Designing a helical minibinder against a Pseudoalteromonas adhesin domain

The surface covered by this binder is a row of strands and loops, rich in glycine and valine and bordered by acidic side chains, on an adhesin domain-containing protein from Pseudoalteromonas. The binder has 73 residues and lays two helices across it. All structures and outcomes here are computed, and none has been measured.

Target sequence: MKHTLLALASALVISQSVFADEQRSISKTFSQGASHELAIEFPVGQLDIQTTEGDNIEINVVLKPKTDDSWFSKNVELDKIEIESKQRGSELYLTIDNDEIQQEWSVKVPKSMALDIELGVGNVEVESLANSADIEVGVGKVRINSHENDFRSIALESGVGKSHIKGFENNIEYTKNMVSSDMKYRGQGQYTIKVEVGVGDAKFEKI

Starting binder: DMTIEEYIEEAEKGLEQYEEAKRVYRRILKENKDLSKETRRRIKRQLRIYDRFERRIEKFYKLLLKLKEKQNQ

In silico complex, binder last:
């Protein structure tokens, strides 16, 4: 099957960068192709994901370096920052492995794809989740909402902070151990959600 | 929404809370030799969970301090 090569090539067609007053914007589009999972990993910033009916993965990243040009005369380094992509079986893996800048990712993803997210510091928000998700945040918050009627399981865990599942009344198990909390739901749906936050809050809401 | 300074404060508070919770659990294990086997296992498991979280947060705390240093330069 020849469609695997098309997924890798589509990033080159739509990739662009915009420079404005010590910020840089990167836009890329990937075709879902044979991918069933989207993995995103970056050290610091914010990740906003919304699901779509289409089959394209649309990525917009704003890189926010320090504004002092003399201190950050690495304007050349901003020019060289790229989204790194790798096809790992059925998973498309995306990263900007740069821990010296704040990264603001806005992502539109096909609702048929599962999510695998790792963010060191910052917030992850997922709107209209319709598949499985595995999300880890070191310091920050995770907020998910979904229109799905049910899930196989939802497990939220916070090492220091709150875990809250809203929208399911039965089969909830809540545990608090001094500073940590976890909230688990078991249902009869298809998809599995797992969220882990080291310091901060994890929330899921059925809407 | 949060600044680097605010994330640093959250990380510091979290690390302090992890250390305090571990200190309390270690003291319970040391001072209560007649705890049930199940209770001892549960406490030891929780200590391992806190150790895992703490190691990750220390990594990100160092990252935050690095970012703050760059911001001030």
């Amino acid at each position: 099957m020849k469609h695997t090569l098309l997924a890798l090539a589509s990033a080159l067609v739509i990739s662009q960068s915009v420079f404005a007053d010590e910020q840089r914007s990167i836009s890329k589009t990937f075709s879902q192709g044979a991918s069933h999972e989207l993995a995103i990993e970056f050290p610091v910033g914010q990740l906003d994901i919304q699901t779509t009916e289409g089959d394209n993965i649309e990525i917009n990243v704003v890189l926010k370096p320090k504004t002092d040009d003399s201190w950050f005369s690495k304007n050349v380094e901003l020019d060289k920052i790229e989204i790194e992509s790798k096809q790992r079986g059925s998973e498309l893996y995306l990263t900007i492995d740069n821990d010296e800048i704040q990264q603001e990712w806005s992502v539109k993803v096909p609702k048929s794809m599962a999510l695998d997210i790792e963010l060191g510091v910052g917030n992850v928000e997922v709107e209209s989740l319709a598949n499985s998700a595995d999300i880890e945040v070191g310091v920050g918050k995770v907020r998910i909402n979904s229109h799905e009627n049910d899930f196989r399981s939802i497990a939220l865990e916070s090492g220091v902070g709150k875990s809250h599942i809203k929208g399911f009344e039965n089969n909830i198990e809540y545990t608090k151990n001094m500073v940590s909390s976890d909230m688990k739901y078991r249902g009869q749906g298809q998809y599995t959600i797992k969220v882990e936050v080291g310091v901060g809050d994890a929330k899921f809401e059925k809407i | 929404d949060m600044t680097i300074e605010e994330y640093i404060e959250e990380a510091e508070k979290g690390l302090e809370q992890y250390e305090e919770a571990k200190r309390v659990y270690r003291r319970i294990l040391k001072e209560n030799k007649d705890l049930s086997k199940e209770t001892r296992r549960r406490i030891k498991r929780q200590l391992r969970i806190y150790d895992r979280f703490e190691r990750r947060i220390e990594k990100f705390y160092k990252l935050l301090l690095k970012l703050k240093e760059k911001q001030n330069q």

Each trial alters the binder and is compared with the working design, the best one up to that point.

Trial 1 changes isoleucine 4 to tyrosine, tyrosine 18 to histidine, glutamine 46 to asparagine and asparagine 72 to serine. Tyr18 hydrogen bonds to the target backbone at Val160 and Gly198, Gln46 bonds to the target's Ser180, and the other two lack stable contacts. The set is predicted to be strongly deleterious, with no reliable binding mode. Shortening both hydrogen-bonding residues may contribute.

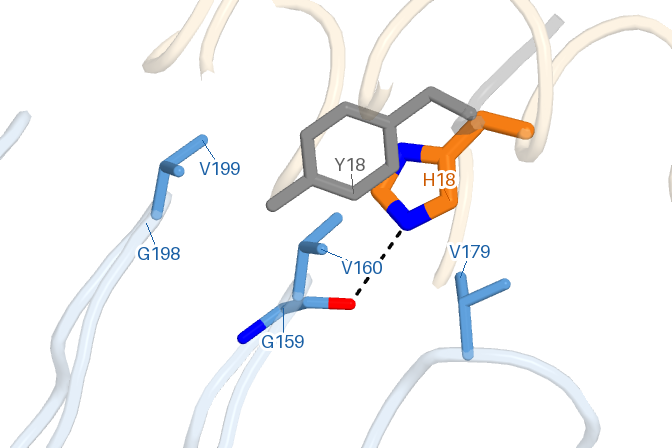
Tyrosine 18 to histidine near Gly159, Val160 and Gly198, with the old side chain gray, the new one orange and target residues blue. In every panel, a dashed line is a polar contact in that particular model; a bond that most other predictions lack is treated as absent in the text.

Trial 2 takes tyrosine 7, which lies against the target's Val121 and Gly122, to phenylalanine. This is predicted to be neutral, so Tyr7 stays. Phenylalanine keeps the same contacts, suggesting that the hydroxyl adds little.

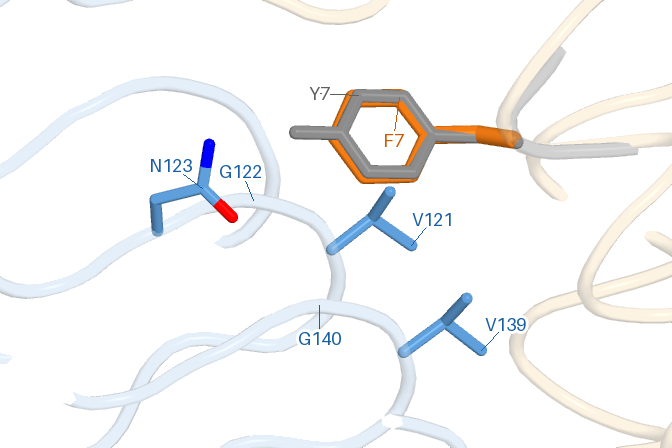
Tyrosine 7 to phenylalanine beside the target's Val121 and Gly122.

Trial 3 combines tyrosine 7 to lysine, alanine 11 to isoleucine, isoleucine 49 to histidine and arginine 56 to asparagine. Ala11 and Ile49 only graze the target, while Arg56 forms salt bridges with its Glu136 and Glu196. The predicted effect is strongly deleterious, and no dependable complex emerges. Losing the ring over Val121 or the salt bridges could matter, but neither is isolated.

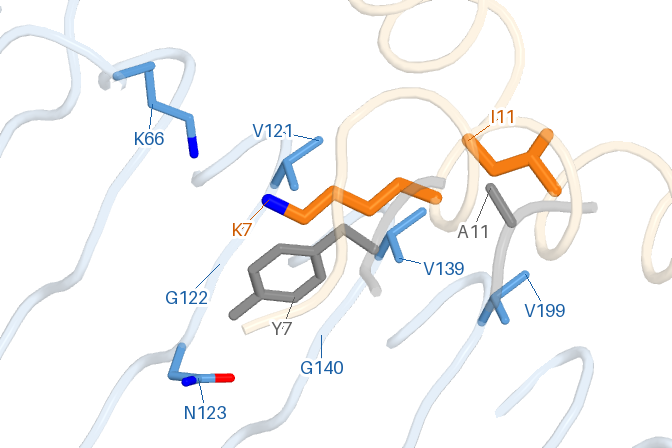
Tyrosine 7 to lysine and alanine 11 to isoleucine near the target's Val121 and Val139.

Trial 4 changes phenylalanine 53 to valine. This ring on the second helix covers the target's Glu157, Gly159, Glu196 and Gly198. The substitution is predicted to be strongly deleterious, leaving the binder's placement uncertain. Glycines expose flat backbone, which a ring can cover and a short, branched side chain probably cannot.

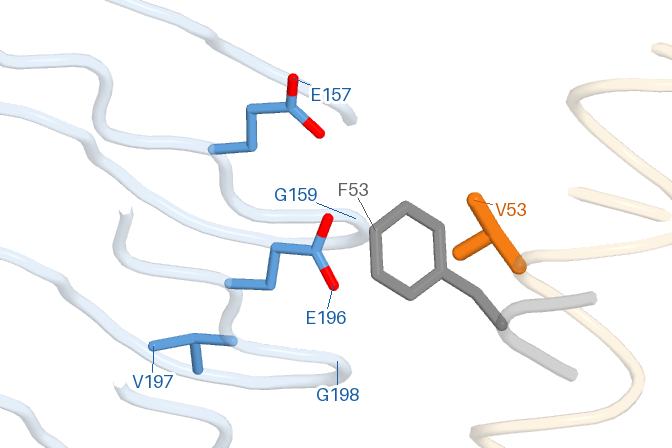
Phenylalanine 53 to valine over the target's Gly159 and Gly198.

Trial 5 changes the same phenylalanine 53 to asparagine. This too is predicted to be strongly deleterious, with no trustworthy pose. Since smaller side chains fail whether polar or nonpolar, the ring's breadth seems important.

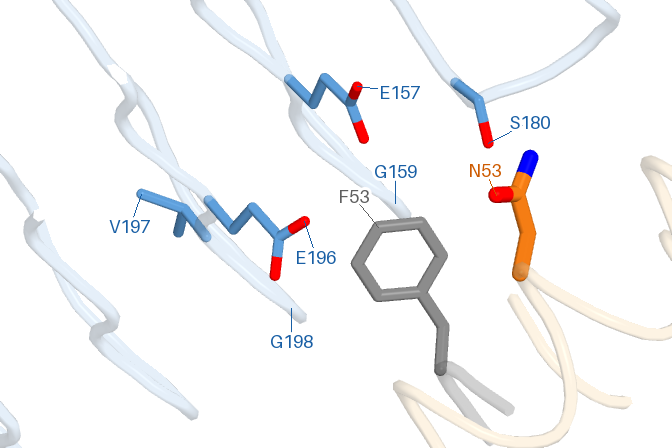
Phenylalanine 53 to asparagine near the target's Glu157, Gly159 and Glu196.

Trial 6 pairs phenylalanine 60 to histidine with glutamine 73 to phenylalanine. Phe60 rests on the target's Gly120, Val121 and Gly138, whereas Gln73 has no lasting contact. The pair is predicted to be neutral and is not kept. His60 gives up Val121 but still covers both glycines, which may suffice, and Phe73 finds no partner.

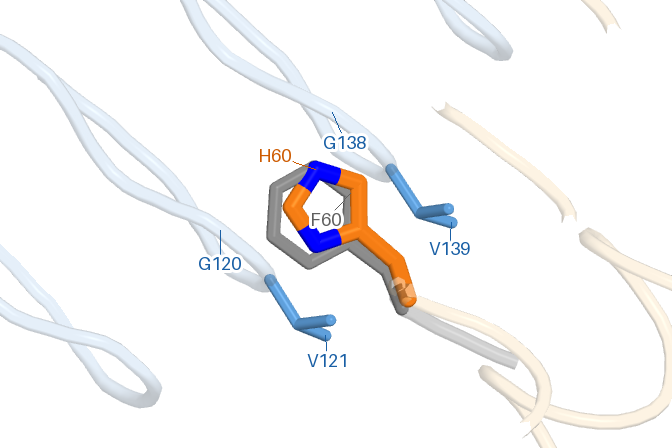
Phenylalanine 60 to histidine beside the target's Gly120, Val121 and Gly138.

Trial 7 changes phenylalanine 60 to methionine and leucine 64 to glutamine, both at positions touching the target's Val121. Together they are predicted to be strongly deleterious, and the binder cannot be placed with confidence. Disturbing two hydrophobic partners of one valine at once is a plausible cause.

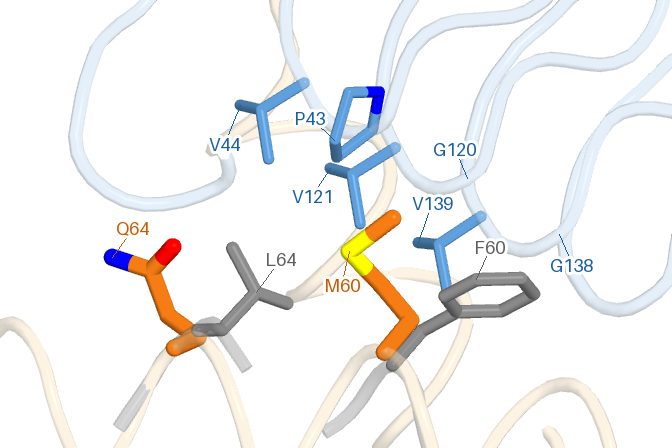
Phenylalanine 60 to methionine and leucine 64 to glutamine near the target's Val121, with the variant overlaid on the earlier pose.

Trial 8 makes tyrosine 25 to valine, phenylalanine 60 to tyrosine, lysine 66 to phenylalanine and glutamine 71 to glycine. Besides the Phe60 patch, the old residues meet the target's Met178, Asp99 and Lys66, respectively. A strongly deleterious effect is predicted, again without a credible pose. The salt bridge to Asp99 is no longer possible and glycine may loosen the helix, but the causes cannot be separated.

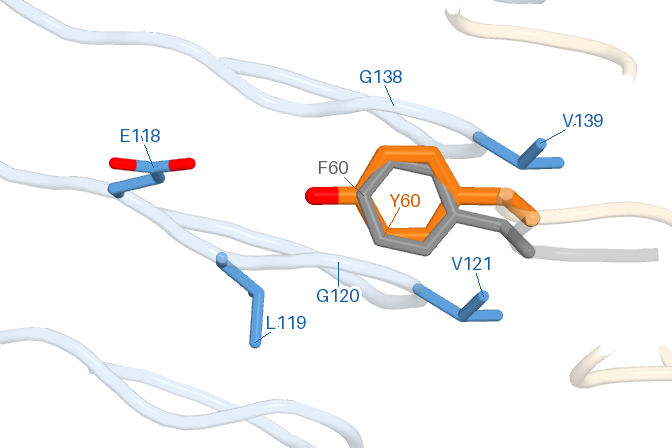
Phenylalanine 60 to tyrosine near the target's Gly120, Val121 and Gly138.

Trial 9 changes glutamate 10, which only brushes the target's Val139 and Val199, to methionine. The substitution is predicted to be beneficial and enters the working design. Met10 settles against both valines and Gly140. A flexible, nonpolar side chain likely suits these loops better than a carboxylate that prefers water.

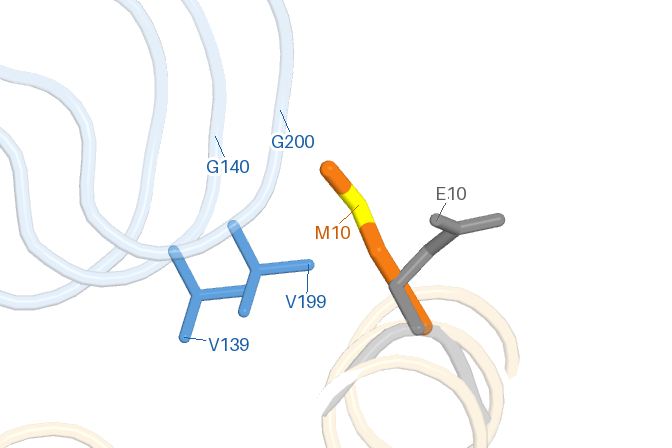
Glutamate 10 to methionine beside the target's Val139, Gly140 and Val199.

Trial 10 changes arginine 56, now paired with the target's Glu196, to leucine. On its own this is predicted to be strongly deleterious. Leu56 touches Glu136 and Gly138 but cannot form the salt bridge, and the binder's Tyr18 loses its hydrogen bond to Val160. In this setting, the new packing apparently falls short of replacing them.

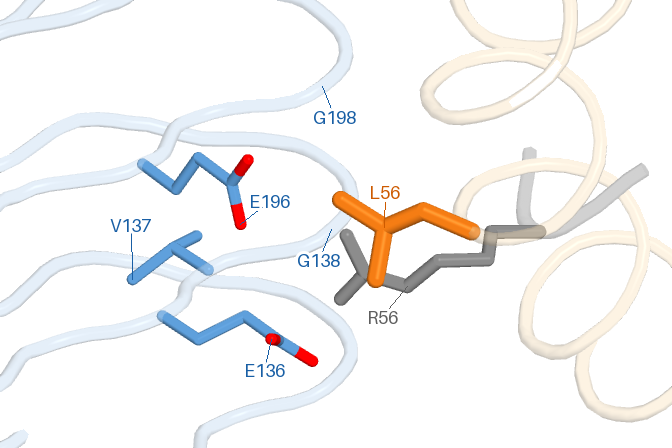
Arginine 56 to leucine near the target's Glu136, Gly138 and Glu196.

Trial 11 combines isoleucine 4 to leucine with tyrosine 18 to phenylalanine. Ile4 has no consistent partner, while Tyr18 packs against the target's Gly159 and Val160 and makes its backbone hydrogen bonds. The pair is predicted to be beneficial, and both are carried forward. Leu4 reaches the target's Trp71, and Phe18 trades the hydrogen bonds for contact with Val199. Either hydrophobic gain could be responsible.

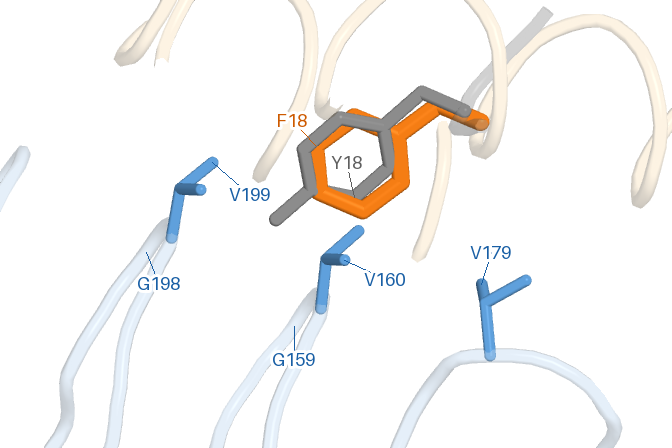
Tyrosine 18 to phenylalanine among the target's Gly159, Val160 and Val199.

Trial 12 makes methionine 10 to tryptophan, alanine 11 to isoleucine, glutamine 17 to asparagine and phenylalanine 60 to methionine. On the target, Met10 and Ala11 sit by Val139, Gln17 on Val160 and Val179, and Phe60 on its glycine patch. The combination is predicted to be strongly deleterious. Trp10 adds Gly200 and Ile11 packs on Val139, but Asn17 loses Val160, Met60 loses Gly138 and Phe18 leaves Val199. Extra bulk may be displacing the first helix.

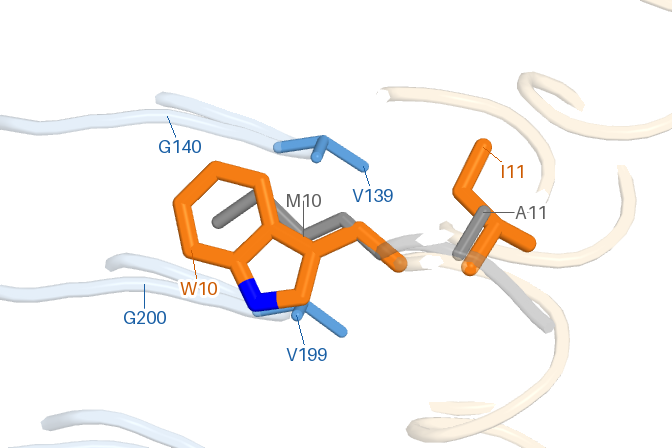
Methionine 10 to tryptophan and alanine 11 to isoleucine near the target's Val139 and Val199.

Trial 13 shortens leucine 63, which touches the target's Val44 and Asp99, to valine. The change is predicted to be deleterious. Val63 reaches only Asp99, and in this design the lost packing seems to outweigh new contacts from Gln46 to the target's Asn177 and from Lys70 to its Glu100.

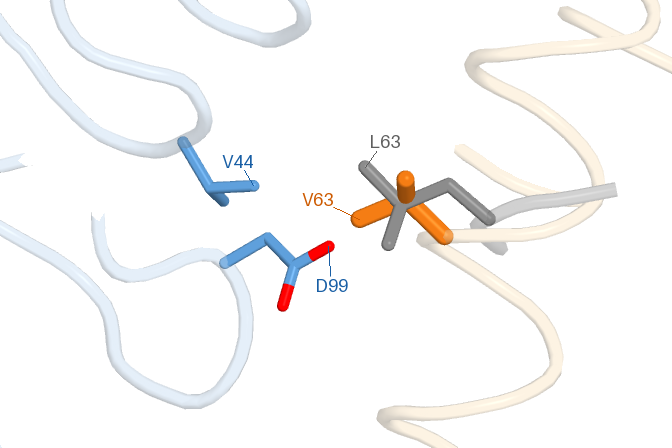
Leucine 63 to valine beside the target's Val44 and Asp99.

Trial 14 changes methionine 2 to phenylalanine, tyrosine 7 to arginine, valine 24 to isoleucine and phenylalanine 53 to tyrosine. Met2 skims the target's Trp71, Tyr7 now spans Trp71, Val121, Gly122 and Val139, Val24 meets Met178, and Phe53 covers its usual patch. These are predicted to be strongly deleterious together. Tyr53 keeps its packing and hydrogen bonds to Glu157, and Ile24 holds Met178, but Arg7 retains only Val121. That makes position 7 the leading suspect, though unproven.

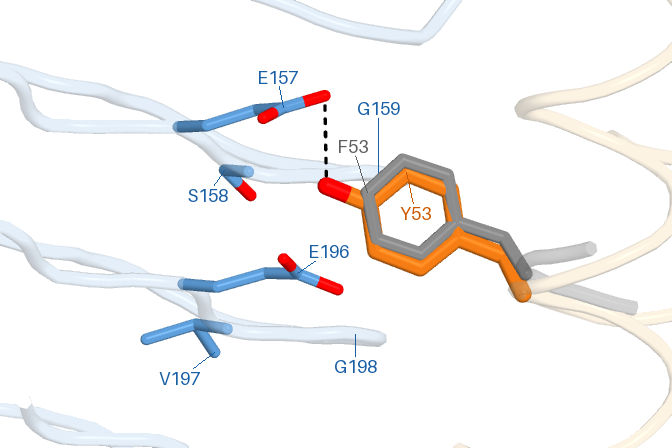
Phenylalanine 53 to tyrosine near the target's Glu157, Gly159 and Gly198.

Trial 15 brings together valine 24 to isoleucine, arginine 56 to leucine, phenylalanine 60 to proline and leucine 63 to valine. The old residues contact, in order, the target's Met178, Glu196, the Gly120 patch, and Val44 with Asp99. The set is predicted to be beneficial, and all four join the working design.

Ile24 stays on Met178, Leu56 lies against Glu136, Glu196 and Gly198, Pro60 touches only Gly120, and Val63 only Asp99. Elsewhere, the binder's Tyr25 and Gln46 gain hydrogen bonds to Asn177 and Arg52 gains a salt bridge to Glu157, while Tyr50 loses its bond to Ser180. Leu56 and Val63 were each unfavorable alone, so context evidently matters. Proline may bend the helix into a different fit, but no trial isolates it.

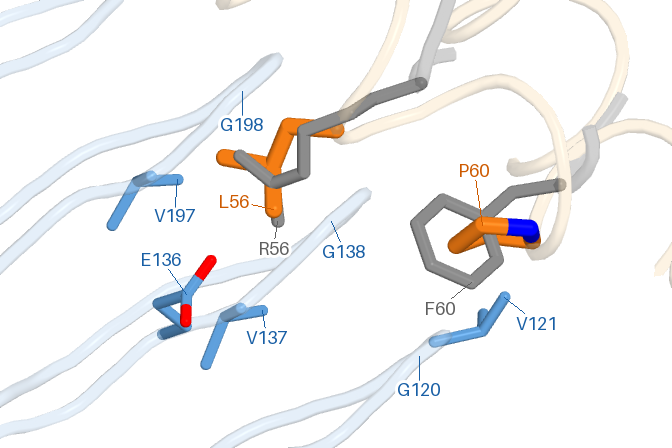
Arginine 56 to leucine and phenylalanine 60 to proline near the target's Gly120, Glu136 and Gly198.

Trial 16 changes asparagine 72, which makes no sustained target contact, to aspartate. The predicted effect is neutral, and Asn72 remains. Aspartate also stays clear of the target, probably leaving its charge in solvent.

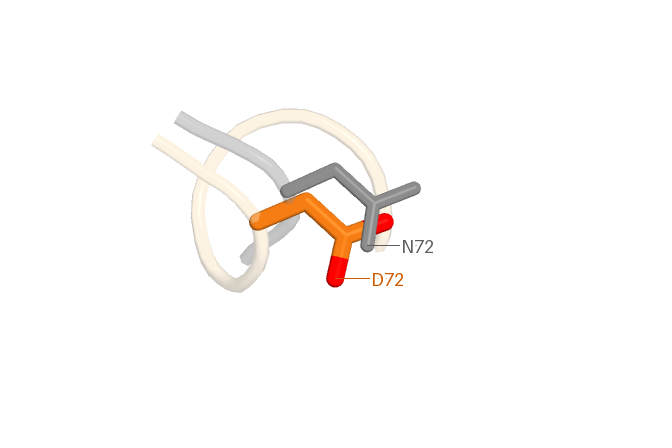
Asparagine 72 to aspartate, with no target residue close enough to draw.

Trial 17 takes isoleucine 24, on the target's Met178, to glutamine. This is predicted to be neutral and is not adopted. Gln24 preserves the contact, suggesting that this edge position tolerates a polar side chain.

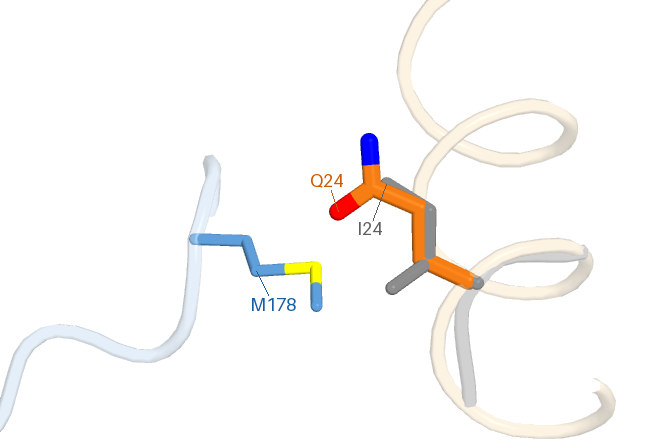
Isoleucine 24 to glutamine beside the target's Met178.

Trial 18 makes aspartate 1 to phenylalanine, leucine 4 to glutamine, tyrosine 50 to leucine and proline 60 to glutamate. On the target, Asp1 grazes Lys66, Leu4 touches Trp71, Tyr50 bonds to the Asn177 backbone and covers Val179 and Ser180, and Pro60 meets Gly120. The variant is predicted to be strongly deleterious. It docks differently, with Phe1 on Glu104, Gln4 on Lys66 and Thr67, and Leu50 on Gly159. Glu60 pairs with the target's Lys66 but sits near the like-charged Asp99. Losing the Tyr50 and Leu4 anchors may permit the shift.

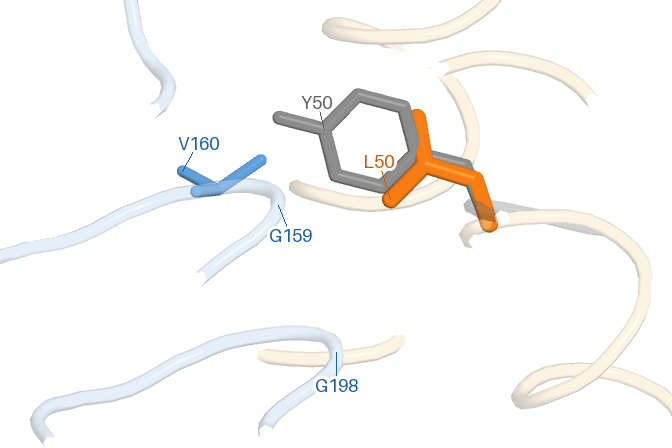
Tyrosine 50 to leucine near the target's Gly159, Val160 and Gly198, with the old binder overlaid on the new pose.

The best design overall comes from trial 15. It carries Leu4, Met10, Phe18, Ile24, Leu56, Pro60 and Val63, and is predicted to bind far better than the start, with a confidently modelled interface.

Final binder: DMTLEEYIEMAEKGLEQFEEAKRIYRRILKENKDLSKETRRRIKRQLRIYDRFERLIEKPYKVLLKLKEKQNQ

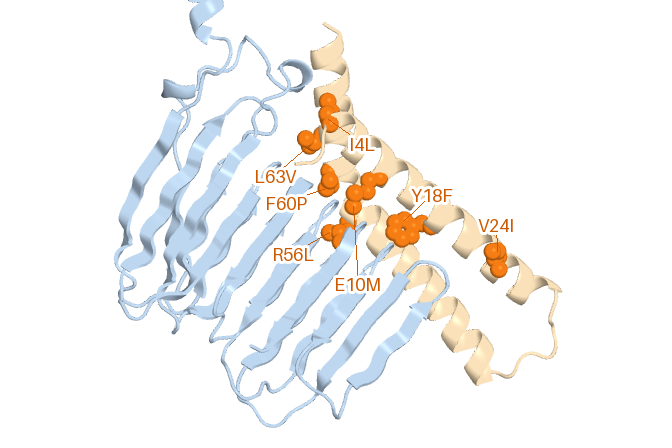
The final complex, with the target pale blue, the binder pale orange and side chains that differ from the start as orange spheres.

The predictions favor broad, nonpolar coverage of this target's glycines and valines. On the binder, that means an aromatic ring at position 53 over Gly159 and Gly198, another at 7 by Val121, and methionine at 10 against Val139 and Val199. Leu4 and Phe18 are favored as a pair, while Ile57 and Leu64 complete the modelled hydrophobic face.

Polar contacts line the rim, although none is tested alone in the final design. The binder's Tyr25, Gln46 and Tyr50 hydrogen bond to Asn177, Arg52 pairs with Glu157 and Glu196, and Lys66 and Lys70 meet Asp99 and Glu100. Positions 24 and 72 appear tolerant.

The predictions argue against shrinking position 53 and, less directly, against charge at 7 or extra bulk at 10 and 11. They also discourage introducing Leu56 or Val63 singly, since these are favored only as a group with Ile24 and Pro60.